# A minibinder against a nuclear transport factor 2 family protein

The target was a nuclear transport factor 2 family protein from an unclassified Hoeflea, possibly a single domain of it.

Target sequence: MSQSPSPYNGETVALARAFLDAMEAREIDIARSLLAADFTAIYPGRRSFKVLEDLVASGAARYRKVRKTYARTYYVPQDAEGIETVIFSGTLTGEWVDGKVFQDIRFTDQFRIRNGLIVEQQVWNDMGEALLVRSGA

Starting binder: SKKEEILDYLDEQEMDPTHRLALRLVLEALLKKFQQKLEKLEAEGDEDFSYESFEEIKLVFYVYDPETEDDEWVEVTVTKKDAKKAYKRLQ

In silico complex, binder last:
Amino acid sequence: MSQSPSPYNGETVALARAFLDAMEAREIDIARSLLAADFTAIYPGRRSFKVLEDLVASGAARYRKVRKTYARTYYVPQDAEGIETVIFSGTLTGEWVDGKVFQDIRFTDQFRIRNGLIVEQQVWNDMGEALLVRSGA
Amino acid sequence: SKKEEILDYLDEQEMDPTHRLALRLVLEALLKKFQQKLEKLEAEGDEDFSYESFEEIKLVFYVYDPETEDDEWVEVTVTKKDAKKAYKRLQ
């Protein structure tokens, strides 16, 4: 009998997506409910956030609005510590605080999830390069 | 390095460069699982365990493309020889 692959956990993938959708919609209480008590977000420049409101404030200082267009989703079944990994890739479209538009900015989000709660989010994107180009660098 | 050899394999699949970072992150998660499995086997002190009987370790991940609605389980197989190399490098 061939062995089945580790089961795909659609609830875990949906959890990670729900967090991103809630943050995009500014439904902060919903987003918070999906996080473990020891949650950490790591953003470009190694900026670290443990309090969701600080992450929101950081984004609001830079962007008027941001919308994700999702390409692929990757899922790695739980490891020996019970961590499941979900990775999204895609692009960002939105507006800088001065109203100028950005689009097709690549992003990658990695989520580590244990016991149905997000313990870590890591974010990569090309927004820093886009900012440098805007500034004439 | 063994990580770079695996990434070269994925490059041979002519993967869209836009997703290259995501695939590297997947492979890093898989390598962690691989290391955990080796450490568990060694810590359990299984008297019947033998590298001679151990042919390969299979690691899996799932990918979904919402544009095409295609999905796939991808298997990455680590041979006995590759497992020894990877284990030494993770020390």

All structures here were modelled, and every effect on binding is a prediction drawn from them, not a measurement.

## Helix 2 and the loop before it

The first step, Q36M, made the binder far less likely to bind, by the model. Gln36, on binder helix 2, had rested against the target's Asp79 and Ala80 and hydrogen-bonded to the Ala80 backbone. A methionine side chain cannot donate that bond, which may explain the loss, although the variant could not be docked reliably.

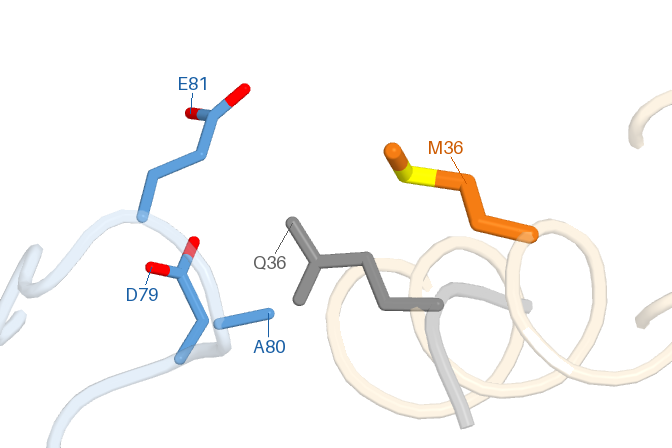
Q36M overlaid on the parent's pose near Asp79, Ala80 and Glu81, with the old side chain gray, the new one orange and target residues blue. Throughout, dashed lines are the polar contacts of just the one model drawn; some don't hold up in repeat predictions, and the text doesn't count them.

P17A left the predicted chance of binding about where it was. Proline and alanine both only grazed the target's Arg106, so the ring seemed to offer little in this binder loop. The starting design remained the parent.

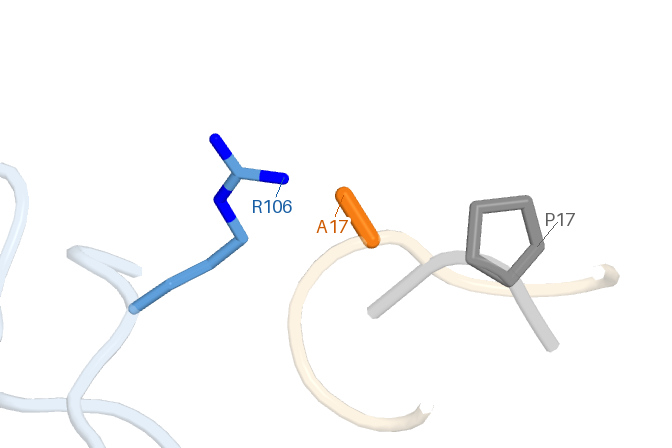
P17A beside the target's Arg106.

With K32R, the model again saw no real difference. Lys32, on helix 2, had formed salt bridges with the target's Asp79 and Glu81 while lying near the like-charged Arg112. Arginine lost the bridges and kept that awkward neighbor, which suggested the bridges were worth little.

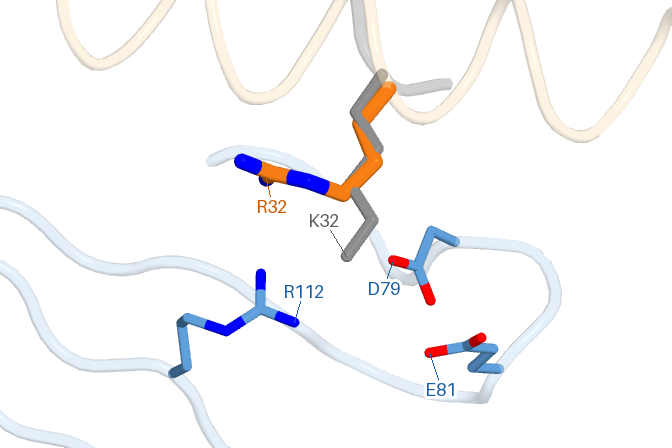
K32R with the target's Asp79, Glu81 and Arg112.

Reversing the charge with K32E made binding less likely in the model. Glutamate found no stable partner, and binder Trp73 lost touch with the target's Ser6. Since arginine had shed the same salt bridges harmlessly, repulsion from the acidic target loop was a possible cause.

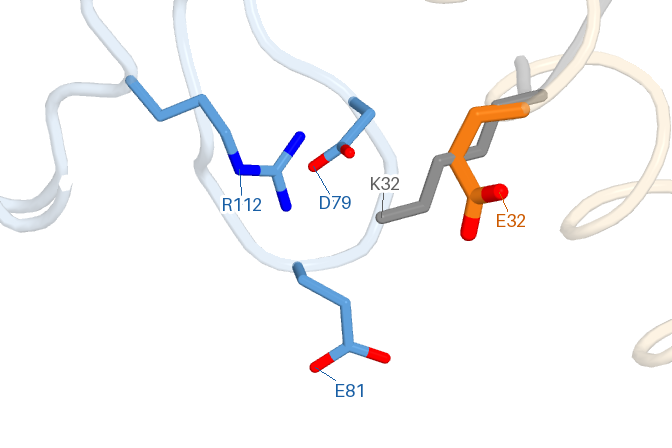
K32E with the target's Asp79, Glu81 and Arg112.

## Strand 2 and the surface around Val76

F61Y, on binder strand 2, was predicted to bind about as readily as the parent. Either ring lay against the target's Tyr74, and the added hydroxyl picked up no partner. Binder Trp73 again left Ser6, here without evident cost.

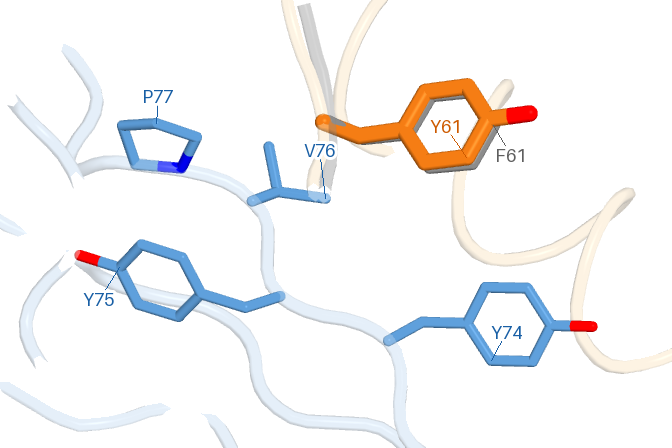
F61Y beside the target's Tyr74, Tyr75, Val76 and Pro77.

Next door, V60Y also made little difference to the modelled likelihood of binding. Valine had only brushed the target's Ser6, Val76 and Pro77, whereas tyrosine reached Pro5, and the Trp73 contact with Ser6 lapsed. A new contact near the target's N-terminus apparently brought no net gain.

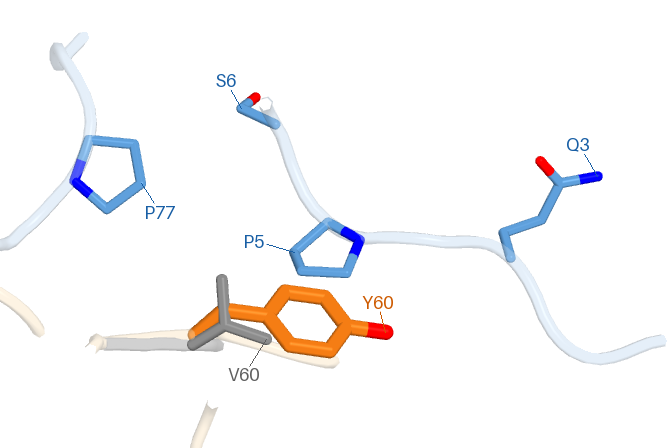
V60Y with the target's Gln3, Pro5, Ser6 and Pro77.

After L30R, the model judged binding far less likely. Leu30, on helix 2, had made only glancing contact with the target's Val76, and the variant had no dependable pose. So light a contact hardly explained the result; perhaps leucine supported the binder's own packing, where a long, charged side chain would fit badly.

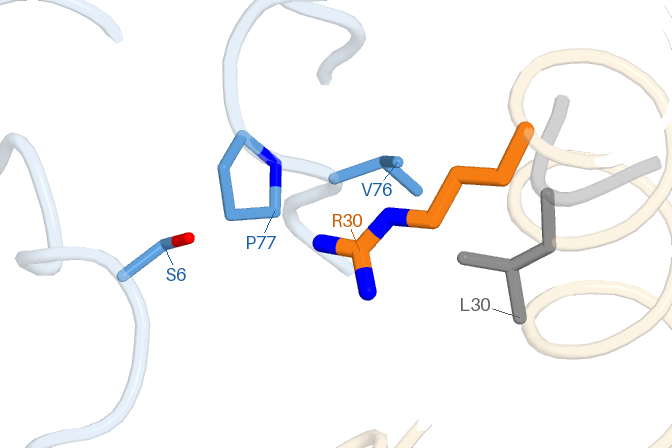
L30R overlaid on the parent's pose near the target's Ser6, Val76 and Pro77.

## The strand pairing and its adjoining loop

P66E made the design more likely to bind, by the model, and it became the parent. Pro66, just beyond strand 2, had simply leaned on the target's Ala71. Glutamate kept that contact, added packing on Tyr70, formed a salt bridge with Arg17 and made a backbone hydrogen bond with Ala71. Proline lacks an amide hydrogen, so replacing it plausibly let the pairing between binder and target strands extend. Binder Asp65 stopped packing on Arg72, and Trp73 on Ser6.

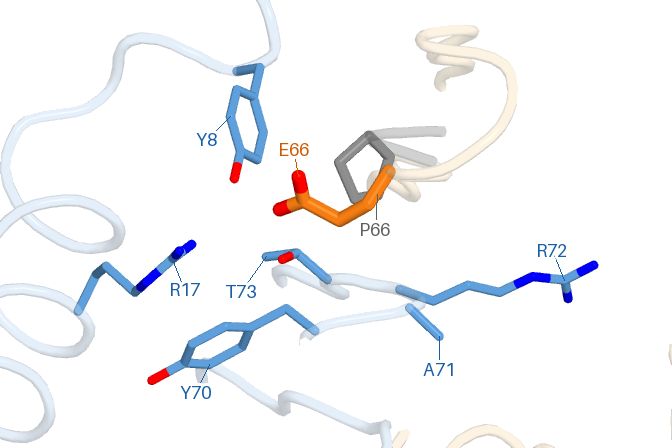
P66E with the target's Arg17, Tyr70, Ala71 and Arg72.

The neighboring substitution E67D had no appreciable effect on predicted binding. Both acids sat at the very fringe of the target's Ala71, so shortening the side chain gave up little.

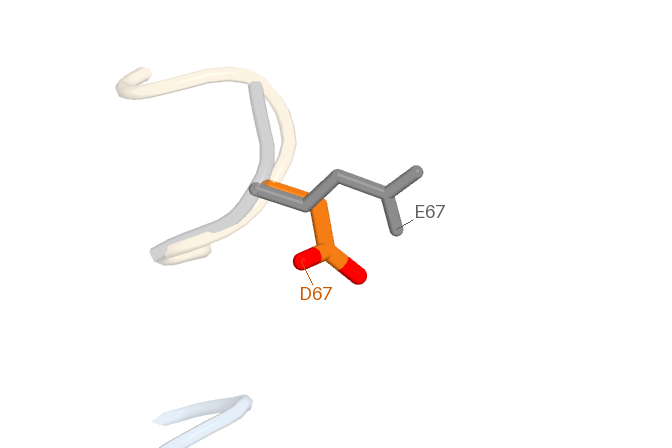
E67D, with no target residue close enough to draw.

Y62K left the binder far less likely to bind in the model. Tyr62, on strand 2, had packed against the target's Tyr8 and Tyr75 and paired with the Tyr75 backbone. Lysine lost all of this and touched Thr73 instead, while binder Trp73 came away from Pro77. The aromatic packing had probably helped hold the strands together, a job poorly suited to a flexible, charged side chain.

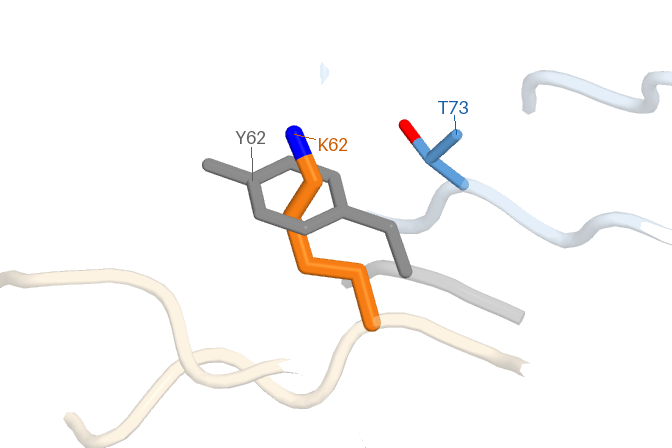
Y62K near the target's Thr73, with the old binder overlaid on the new pose.

## Helix 2 against the acidic loop

K32E, repeated on the parent carrying Glu66, left modelled binding about as likely as before. Here Lys32 bridged only to the target's Glu81, still with Arg112 nearby. Glutamate again made no lasting contact, but binder Gln36 gained a hydrogen bond to Asp79, which may have compensated. The earlier penalty thus seemed to depend on context.

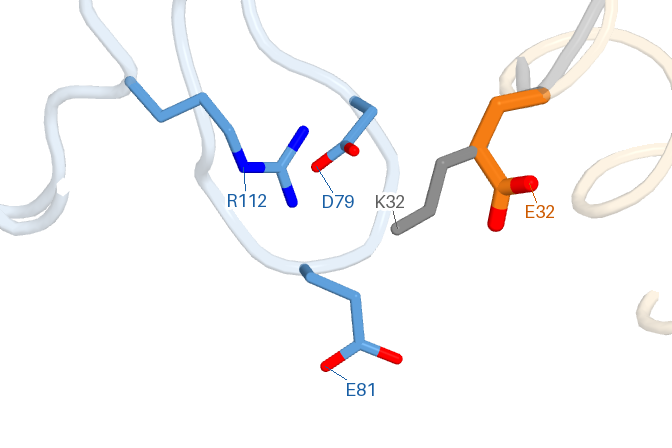
K32E in the Glu66 background, with the target's Asp79, Glu81 and Arg112.

The model rated Q36R less likely to bind. Although a positive charge might seem suited to an acidic loop, arginine held no steady contact and gave up glutamine's grip on the target's Asp79 and Ala80. Binder Lys32 lost its bridge to Glu81 and Lys33 its bond to the Pro77 backbone, while Val26 and Leu30 settled onto Val76. Together with methionine, this suggested a need for glutamine's particular length and amide.

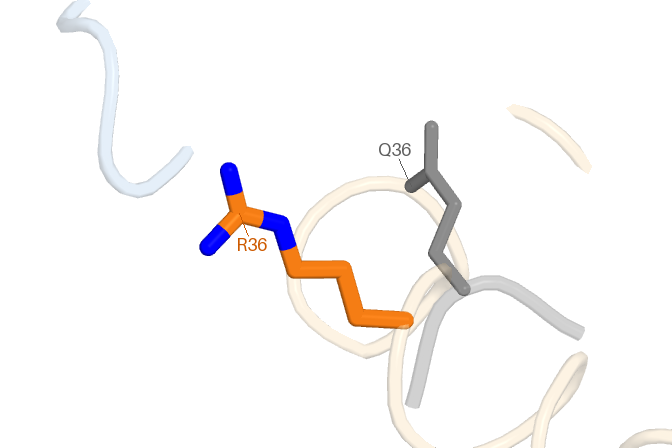
Q36R, with the old binder overlaid on the new pose and no target residue close enough to draw.

## The strand edge at Ala71

E66K barely altered the predicted likelihood of binding, and Glu66 stayed. Lysine lost the salt bridge to the target's Arg17 and the packing on Tyr70, yet kept both the packing and the backbone hydrogen bond with Ala71. Since opposite charges did about equally well, the gain over proline most likely came from the backbone.

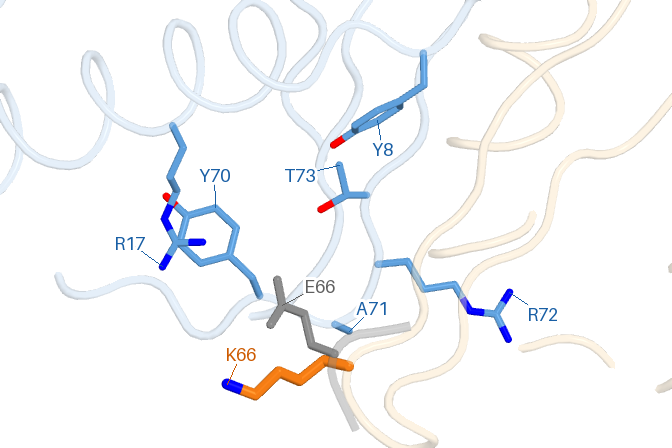
E66K with the target's Arg17, Tyr70, Ala71 and Arg72.

## Helix 2 against the sheet

L30T lowered the chance of binding, by the model. Threonine lost even leucine's faint contact with the target's Val76, and other contacts shifted: binder Thr18 left Arg106, Leu23 left Tyr74, His19 traded a hydrogen bond with Ser89 for one with Tyr74, and Val26 met Val76. Threonine is smaller, more polar and a poorer helix former, so this too was consistent with leucine keeping the helix seated.

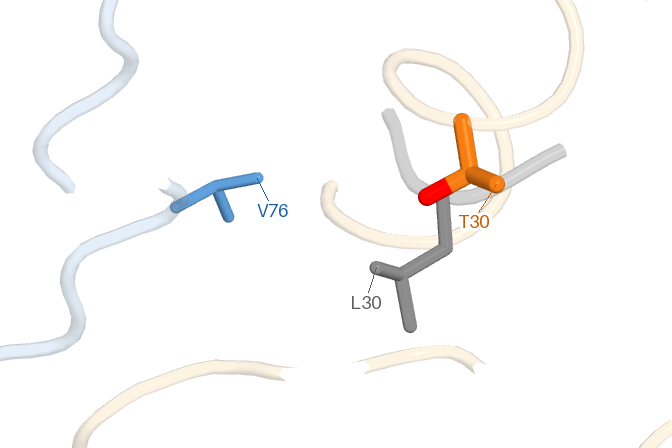
L30T beside the target's Val76.

With L25Y, binding became far less likely in the model. Leu25 had nestled against the target's Ile87 and Trp124. Tyrosine packed on Trp124 and hydrogen-bonded to it but lost Ile87, while binder Leu21 left Thr108 and Lys32 left Glu81. The ring was probably too bulky for this hydrophobic site, and the new hydrogen bond did not make up for it.

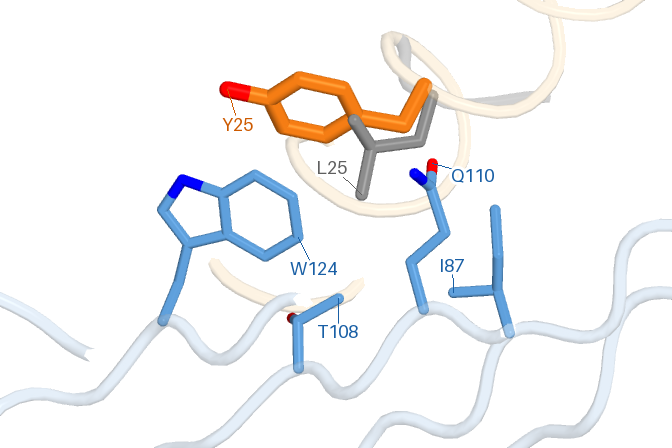
L25Y with the target's Ile87, Thr108, Gln110 and Trp124.

## The binder's body and strand 2

E4K raised the modelled likelihood of binding and was carried into the new parent. Neither residue at this position in binder strand 1 held any steady contact with the target, so the contacts did not explain the gain.

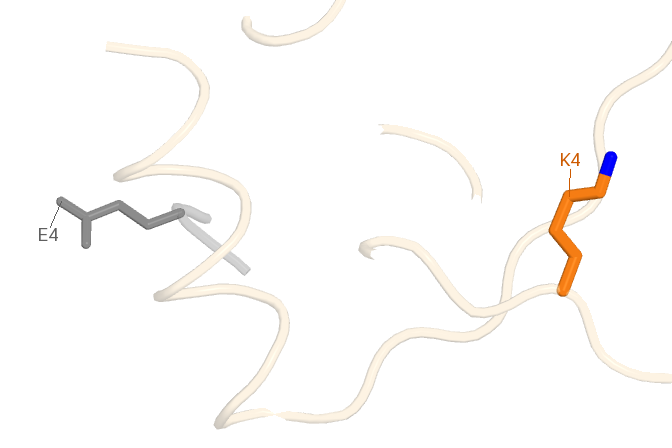
E4K, with the old binder overlaid on the new pose and no target residue close enough to draw.

On that parent, F54I made binding more likely still, by the model, and was also kept. Neither side chain in this binder loop engaged the target, but elsewhere binder Asp16 gained a salt bridge with Arg72, and the Pro17 backbone a hydrogen bond to Arg106. The effect was presumably indirect, perhaps through repacking of the binder.

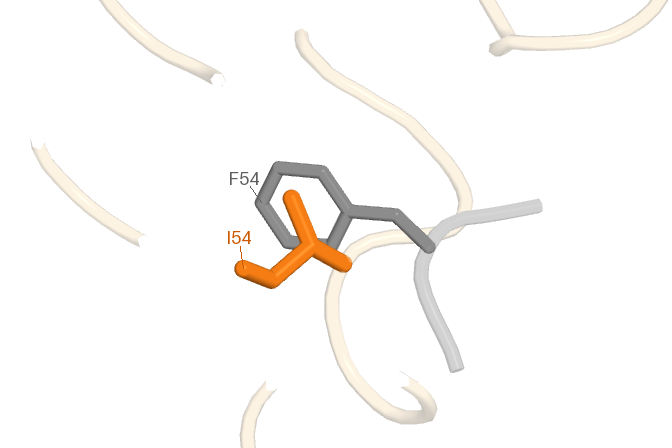
F54I, with the old binder overlaid on the new pose and no target residue close enough to draw.

Y64W was less likely to bind than the parent, according to the model. Tryptophan preserved tyrosine's backbone pairing with the target's Thr73 and added packing on it, while binder Phe61 reached Val76. However, the bridge from Asp16 to Arg72 disappeared, so the larger ring may have nudged the binder out of its better position.

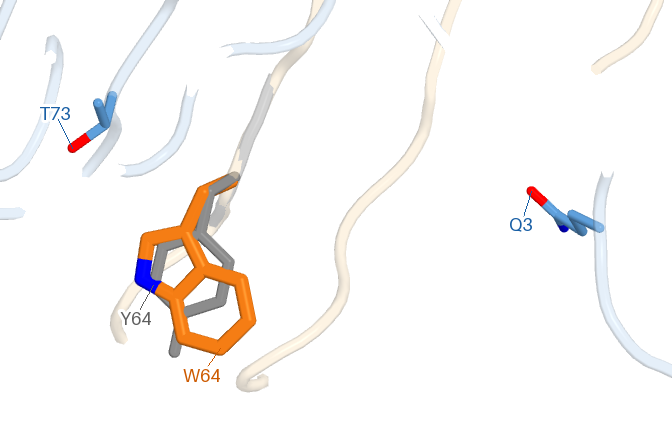
Y64W with the target's Gln3 and Thr73.

## What this target wants

The best design carried E4K/F54I/P66E. By the model, it was far more likely to bind than the starting design, and its interface was predicted with confidence.

Best design: SKKKEILDYLDEQEMDPTHRLALRLVLEALLKKFQQKLEKLEAEGDEDFSYESIEEIKLVFYVYDEETEDDEWVEVTVTKKDAKKAYKRLQ

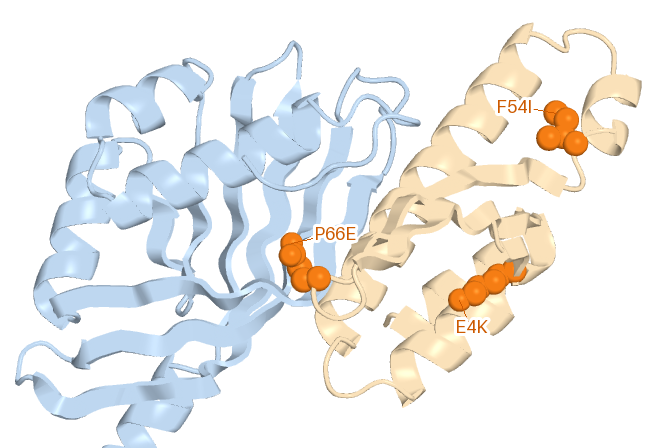
The whole final complex, with the target pale blue, the binder pale orange and the side chains that differ from the start as orange spheres.

The predictions favored a binder strand paired along the target's Ala71, Thr73 and Tyr75, through binder positions 66, 64 and 62. Position 62 preferred its aromatic ring, which shared the target's Tyr8 and Tyr75 with binder Trp73. Position 64 preferred tyrosine to tryptophan, and position 66 appeared to need a free backbone amide more than any particular charge. Binder Asp16 and Asp65 paired with the target's Arg72, though neither was varied.

On helix 2, the favored designs laid aliphatic side chains across the sheet: Leu21 and Leu25 on the target's Trp124, and Ala22, Leu23 and Val26 on Tyr74. Leucine was preferred at 25 and 30, and glutamine at 36, where it met the Ala80 backbone. Away from the interface, Lys4 and Ile54 were favored for uncertain reasons, while positions 17, 60, 61 and 67 tolerated the changes tried.

The predictions argued against proline at 66, lysine at 62, bulkier rings at 25 and 64, arginine or threonine at 30, and methionine or arginine at 36. They also gave little reason to chase salt bridges at 32 or 66, though an acid at 32 carried some risk.